# Mutating a minibinder against a Darcynin homolog

The target was a Darcynin homolog from Granulibacter bethesdensis, possibly a single domain of the protein.

Target sequence: MQRTYTVTIPSFEPALTVFMLVKTSPEWLGFPVERRFALLEEQFTPILRKHAAHVTLRFFDVEFYATRVTDLWMWDARDHHSYQLLVEDLRETAFWDRYFEIVEILPGVENAYARNYGRPAINA

The site combined helical residues (H80, H81, Y83, Q84, V87, E88, R91, E92), strand residues (L16, V18, E104, I105, P107) and the loop residues W96 and D97.

Starting 90-residue minibinder: GGISEEDREEALELIDELEEAANEALETGDFGDAPYKKIRDLISEIAEILREHPKMDAMAYYVLINLWMKPKREEIPARIAALRQEVENN

This is the structural model for those sequences.
């Protein structure tokens, strides 16, 4: 299997990007690293695969710059319904508010400010 | 575009139902499986009506986020009130 660490770009145009700000729990940190990756592959990755046509994840380690949260899960979704269906699966796993505490959920619409004023994206 | 009068009336009826269900859950402290699903499904119906109106659609999903984040559930009534006002004014 090719190891990838390239940026995942969605194959669809997302209407919604949701940022989940999360913090690893003592239970998660207590697992050996191999067990952590096994749990991800057994419980988390199958959900990502199931919803991949409608939702993609970018998983960021942020603990080097923040004390309130340790990770950011950036979800690009086709629409709110697609995101909701992913969350319904995810919330039935230990990754929802147990291995990682859900500190904040911030939904966003990319470049909505610039779009409201008919201007180019505030980026590049 | 604003929302059609028919869609506004339908959304406002669902918002009334949502407010009633959310207030009952808050008063009883019961967000178990049945109350949760009722509230979630009402939010989803409202969002579907409002899907072509990004601000109002997003506001419906803010209610759902508050439902998911247990410490923020007491903010649900204020989120519903804001959504109702936006629907009434558009």

The binder met this site with Y36, R40 and S44 on helix 2, Y61, Y62, L64, I65 and W68 on helix 3, and M69 in the following loop. All structures and outcomes here were computed from predicted interfaces rather than measured. Each mutant was built on and compared with the working design, the best one up to that point.

## A34E/K55N/D57A/E74P

Binder D57 on helix 3 grazed target H80, while A34, K55 and E74 had no lasting contacts. The modelled interaction got weaker. The mutant could not be placed reliably, so the cause stayed unclear.

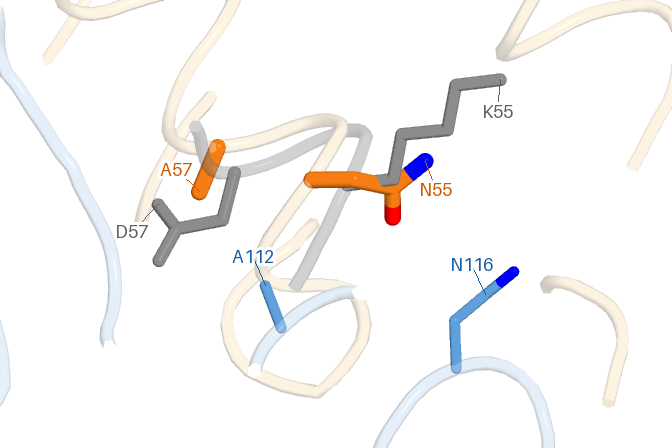
K55N and D57A near target A112 and N116, with the old binder overlaid on the new pose, old side chains gray, new ones orange and target residues blue. Each close-up shows one of several predicted models, with close polar atoms joined by dashes; the description keeps to bonds found in a majority of the models.

## Y36E/Y62L

Binder Y36 hydrogen-bonded to target E88 and lay against E88 and R91, while Y62 rested on target P107. Replacing both tyrosines was predicted to impair binding. No dependable pose emerged, but lost ring packing or repulsion between glutamates may have contributed.

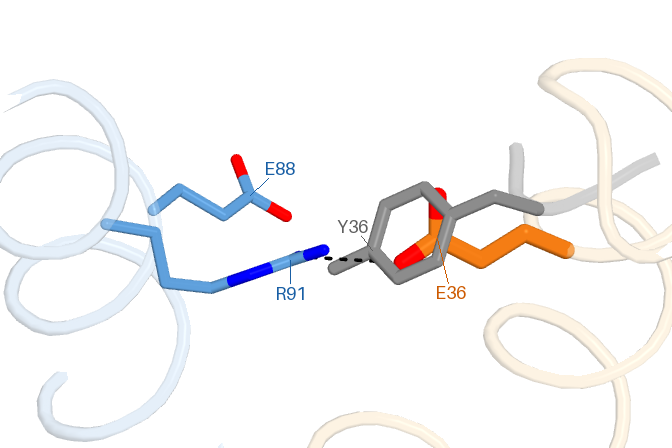
Y36E beside target E88 and R91.

## D33E/I65M

Binder D33 on helix 2 had no regular partner, and I65 touched target I105 and P107. Computed binding stayed about level, so the starting design remained. The pose was too uncertain to interpret.

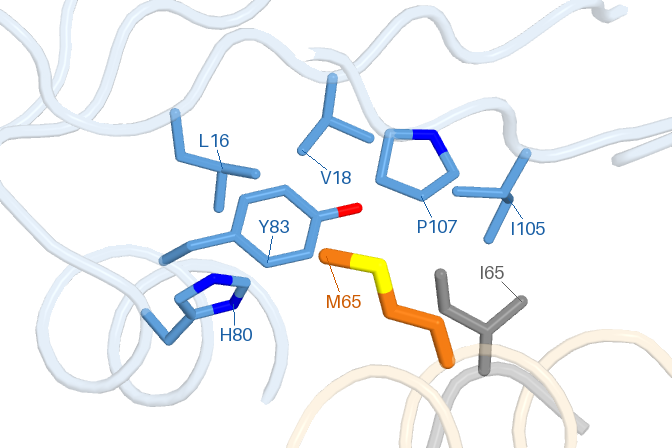
I65M among target L16, V18, H80, Y83, I105 and P107.

## Y61N/W68Y/M69V

Binder Y61 touched target H80, W68 spanned target Y83, Q84, V87 and W96, and M69 met target E104 and I105. These mutations were expected to hurt. The new geometry was unresolved, though all three side chains shrank and probably covered less of the site.

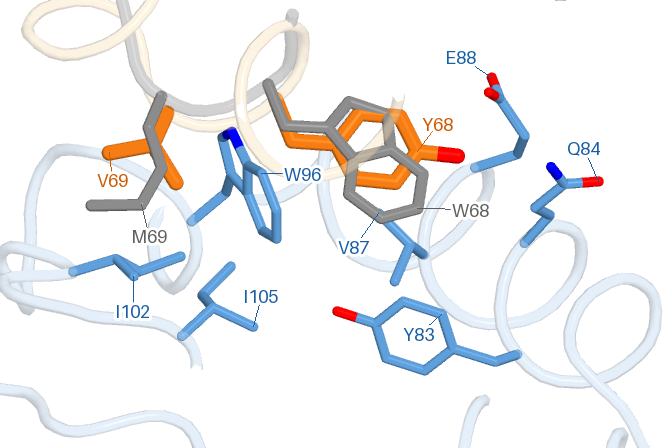
W68Y and M69V with target Y83, Q84, V87, W96 and I105.

## S44V/D57E/M69Q

Binder S44 hydrogen-bonded to target Q84, D57 brushed target H80, and M69 lay along target E104 and I105. The modelled interaction got much stronger, and this mutant became the working design.

Q69 kept the packing and added a hydrogen bond to the backbone of target I105. V44 only skimmed target Q84, and E57 had no lasting partner. A glutamine amide can pair with exposed strand backbone far better than methionine can, making Q69 a plausible source of the gain, although it was not tested alone.

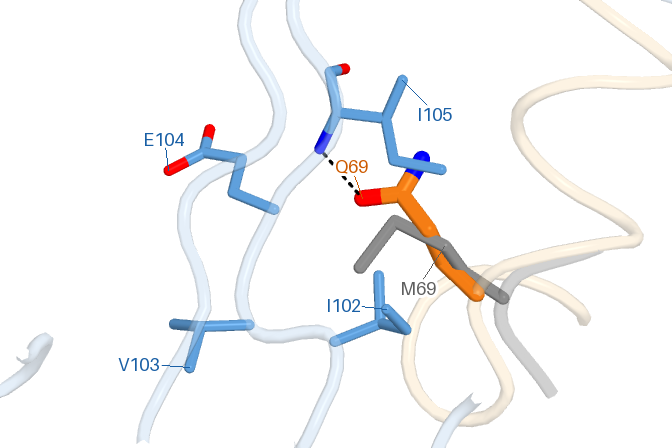
M69Q alongside target I102, V103, E104 and I105.

## E48Y/I49T/M59I

Binder E48 and I49 on helix 2 and M59 on helix 3 did not engage the target. Predicted binding hardly moved, and the mutations were dropped. The new residues made no contacts either. Elsewhere, binder A58 and Y62 reached target H80 and Y61 hydrogen-bonded to target H81, without evident benefit.

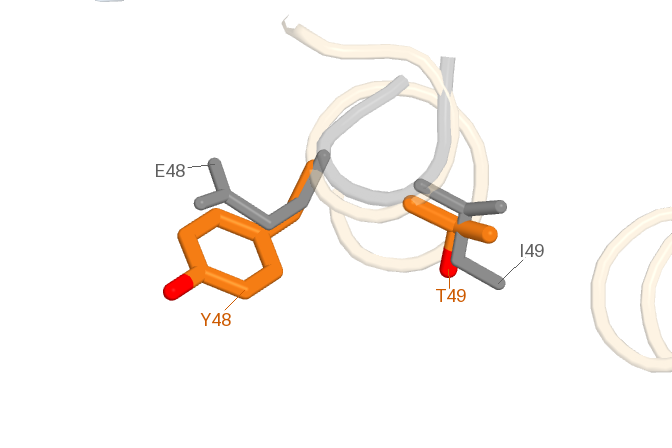
E48Y and I49T, with no target residue near enough to draw.

## K55R/I65M

On helix 3, binder K55 lacked a target partner, and I65 sat against target I105 and P107. Computed binding went up, and both mutations were carried forward.

M65 kept target P107 and exchanged I105 for Y83. Binder A58 settled against target H80, while R55 stayed unengaged. Flexible, unbranched methionine may reach the aromatic ring more easily than isoleucine. Since I65M had brought no gain earlier alongside D33E, any benefit probably depended on the surrounding sequence.

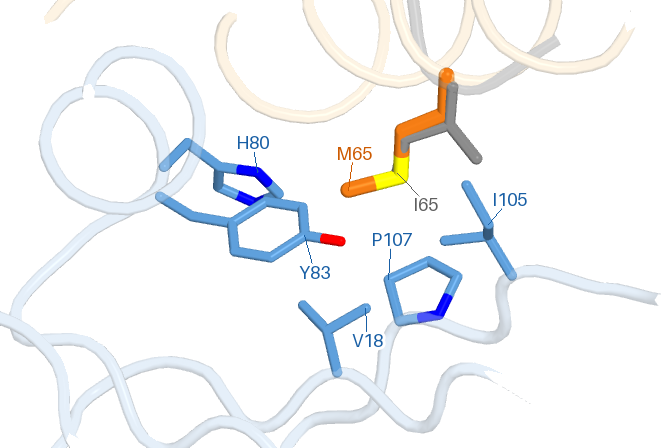
I65M with target V18, H80, Y83, I105 and P107.

## W68D/Q69M/A78M

Binder W68 covered target Y83, Q84, V87, W96 and I105, Q69 bonded to the target I105 backbone, and A78 had no contact. This combination was predicted to weaken binding greatly.

D68 retained only target W96, and M69 packed without the backbone bond. Binder Y36 lost target E88, and K72 lost a salt bridge to target E104, though K70 gained one to target D97. A small charged residue probably suited this largely hydrophobic patch poorly.

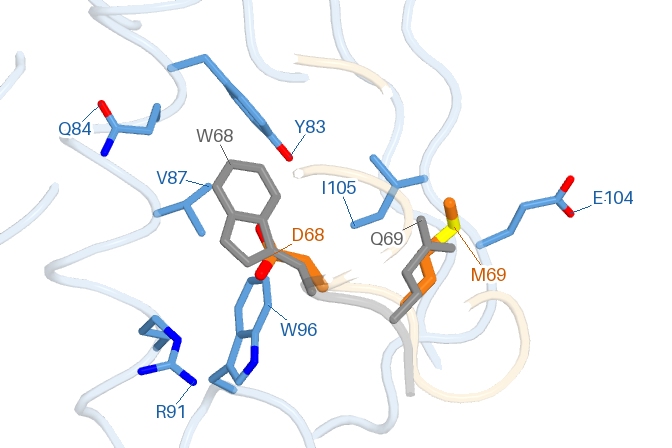
W68D and Q69M facing target Y83, V87, W96, E104 and I105.

## V44S/A58N/Q69K/K72Y

Binder V44 grazed target H81 and Q84, A58 touched target H80, Q69 bonded to the target I105 backbone, and K72 paired with target E104. Computed binding fell sharply.

The binder shifted. K69 formed salt bridges with target D97 and E101, and N58, K69 and Y72 bonded to the target backbone at P107, I102 and V103, respectively. Binder Y36 left target E88 and R91, and S44 had no contact. The new polar bonds apparently could not make up for the original arrangement.

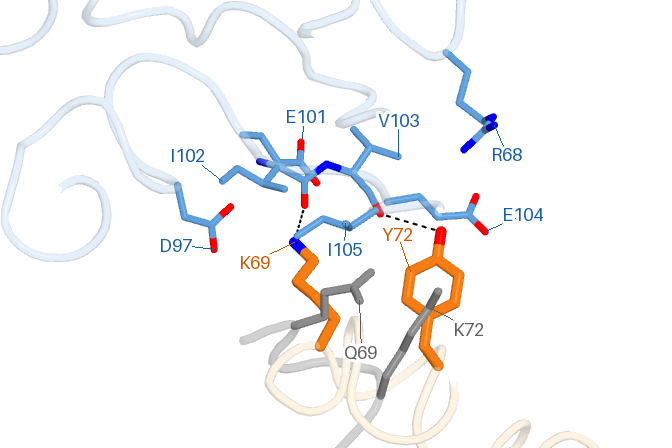
Q69K and K72Y near target D97, E101, I102, V103 and E104.

## E9A/D33E/N66L/R79Q

None of these binder residues, one from each helix, touched the target consistently. The mutant was predicted to strengthen binding slightly and became the working design.

Of the new residues only E33 reached the target, forming a salt bridge with R91, probably thanks to its extra methylene. Its closeness to the like-charged target E92, and the loss of binder A58's contact with target H80, may have limited the gain.

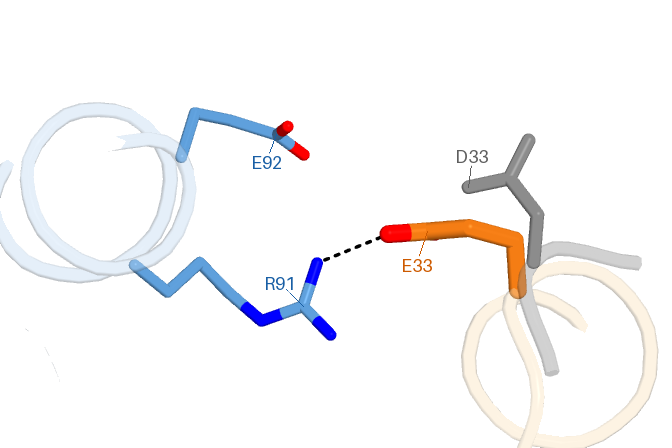
D33E beside target R91 and E92.

## E74P/I76M/A82K/N90A

These binder positions, on helix 4 and at the chain's end, had no target partners. The modelled interaction was essentially unchanged, and the working design stood. The replacements also stayed unengaged, although binder K72 lost its salt bridge to target E104.

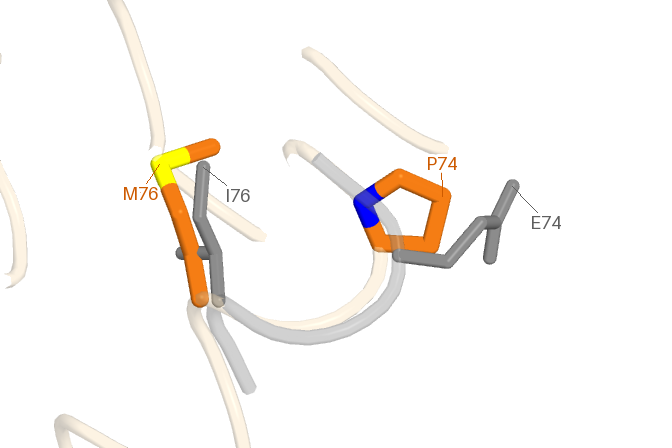
E74P and I76M, with no target residue within drawing range.

## V44S/M65I/A78E

Binder V44 lightly touched target H81 and Q84, M65 lay against target Y83 and P107, and A78 made no contact. Computed binding went down slightly.

I65 returned to target I105 and P107, and S44 brushed target Q84. Binder E33 lost its bridge to target R91, and R40 its packing against target E88. The result fit a modest preference for M65, V44 or both.

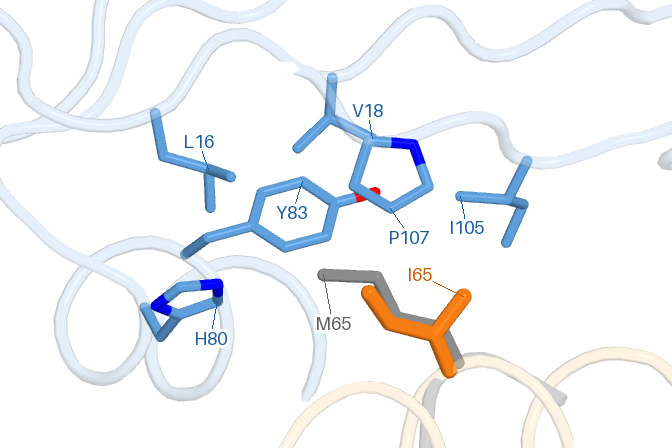
M65I among target L16, V18, H80, Y83, I105 and P107.

## R40H/Y62L/M65T/Q69Y

Binder R40 formed a salt bridge with target E88, Y62 and M65 shared target P107, M65 also met target Y83, and Q69 held target E104 and I105. The modelled interaction became far weaker. With no trustworthy pose, disruption of both the helical and strand contacts was only a likely explanation.

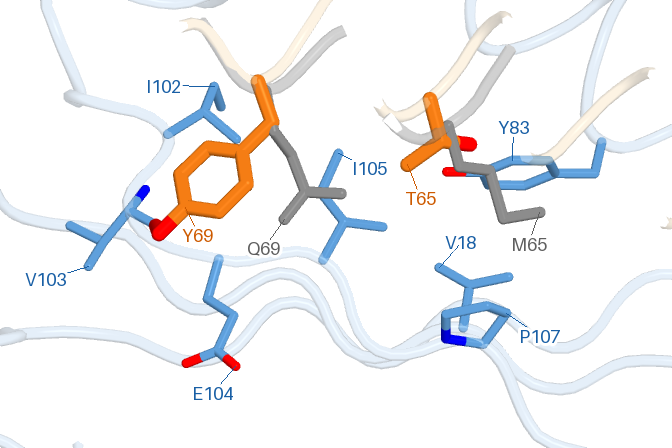
Q69Y and M65T with target Y83, E104, I105 and P107.

## E33N/K70T

Binder E33 paired with target R91 close to E92, and K70 on helix 4 grazed target D97. Removing both charges was expected to hurt. Neither replacement held a contact, and binder Y61 and K72 lost target Q84 and E104, respectively. This suggested that the bridge to R91 was useful, though K70T may have shared the blame.

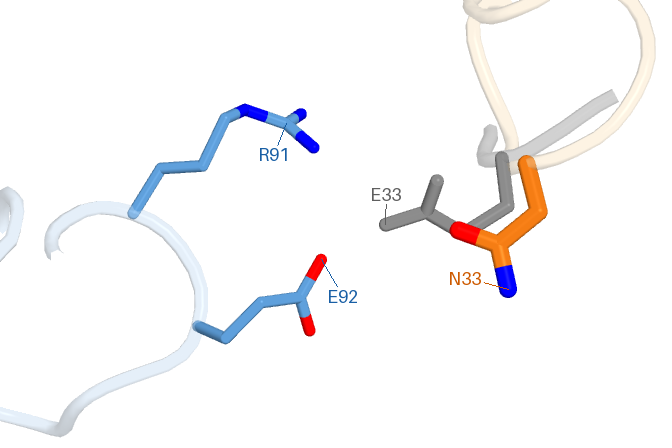
E33N near target R91 and E92.

## E17Q/E52D/M56L

Binder E17 on helix 1, E52 in a loop and M56 on helix 3 lacked target contacts. Predicted binding held steady, and the mutations were not kept. Their replacements also stayed off the interface, which probably explained the result.

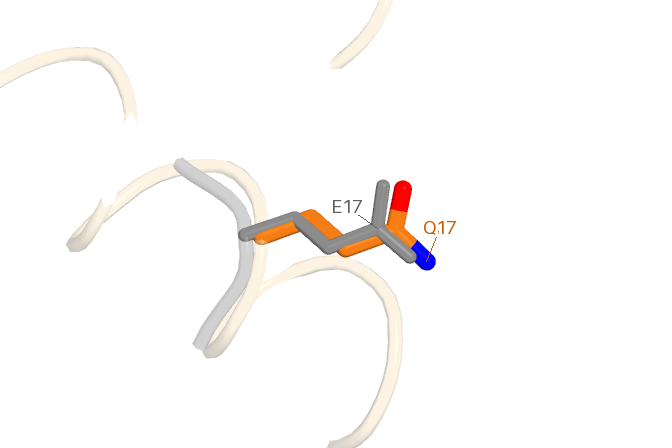
E17Q, with no target residue close enough to show.

## V44L/W68I

Binder V44 skimmed target H81 and Q84, while W68 lay across target Y83, Q84, V87, W96 and I105. The pair was predicted to impair binding severely. No reliable placement was found. Isoleucine probably could not replace the broad indole ring, though a bulkier L44 may also have interfered.

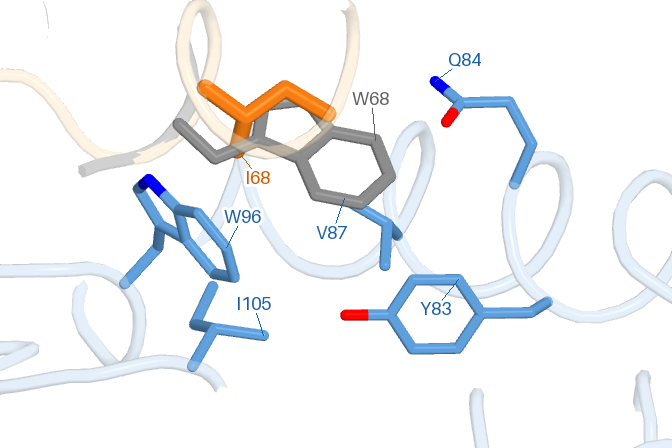
W68I facing target Y83, Q84, V87, W96 and I105.

## Y36D/W68Y

Binder Y36 engaged target E88 and R91, and W68 occupied the patch around target V87 and W96. Computed binding dropped steeply. The pose was uncertain, but aspartate could repel target E88, and tyrosine offers less surface than tryptophan.

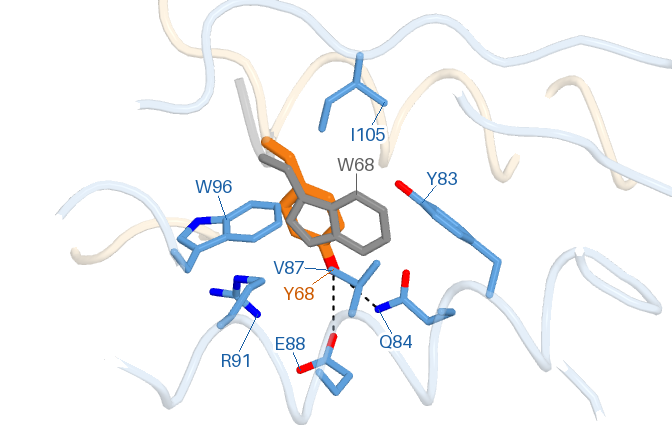
W68Y with target Y83, Q84, V87, W96 and I105.

## E27R/M56L/M59T

Binder E27 on helix 1 and M56 and M59 on helix 3 had no persistent contacts. The mutations were expected to make little difference and were set aside. The new side chains found no partners, and binder Y61 lost contact with target H81 at no apparent cost.

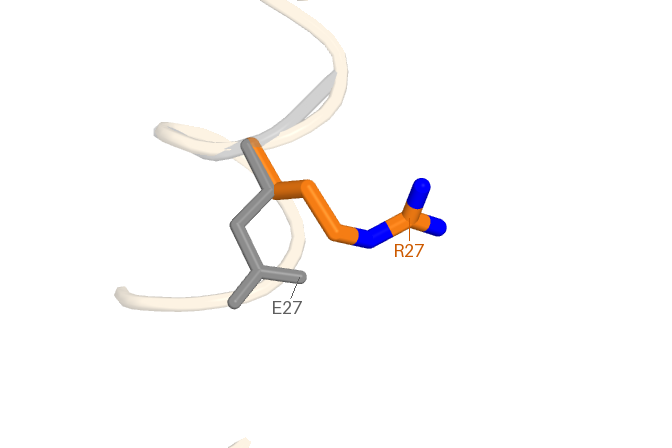
E27R, with no target residue near enough to appear.

## The resulting design

The best design carried E9A/D33E/S44V/K55R/D57E/I65M/N66L/M69Q/R79Q. Its modelled interaction was far stronger than the starting design's, and its interface was predicted with moderate confidence.

Final sequence: GGISEEDRAEALELIDELEEAANEALETGDFGEAPYKKIRDLIVEIAEILREHPRMEAMAYYVLMLLWQKPKREEIPAQIAALRQEVENN

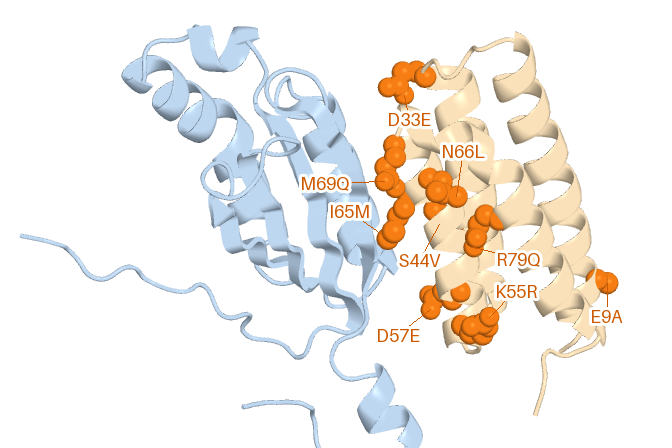
The whole final complex, with the target pale blue, the binder pale orange and side chains that differ from the start as orange spheres.

The predictions favored tryptophan at binder position 68, spanning target Y83, Q84, V87, W96 and I105. Every mutant replacing it fared worse, though each carried other mutations too. Around it, the favored design placed flexible M65 against target Y83 and P107, aromatic Y62 on target P107, and Y61 and L64 on the target helix around Q84.

Among polar contacts, the predictions favored glutamine at binder position 69, bonding to the target I105 backbone. They also favored keeping Y36 and R40 on target E88 and, more modestly, a glutamate at 33 that reached target R91. Binder K72 paired with target E104, but that bridge seemed dispensable.

The models argued against shrinking the interface aromatics, putting acids at binder positions 36 or 68, or trading the established pose for extra polar bonds. Mutations confined to positions off the interface brought no predicted gain.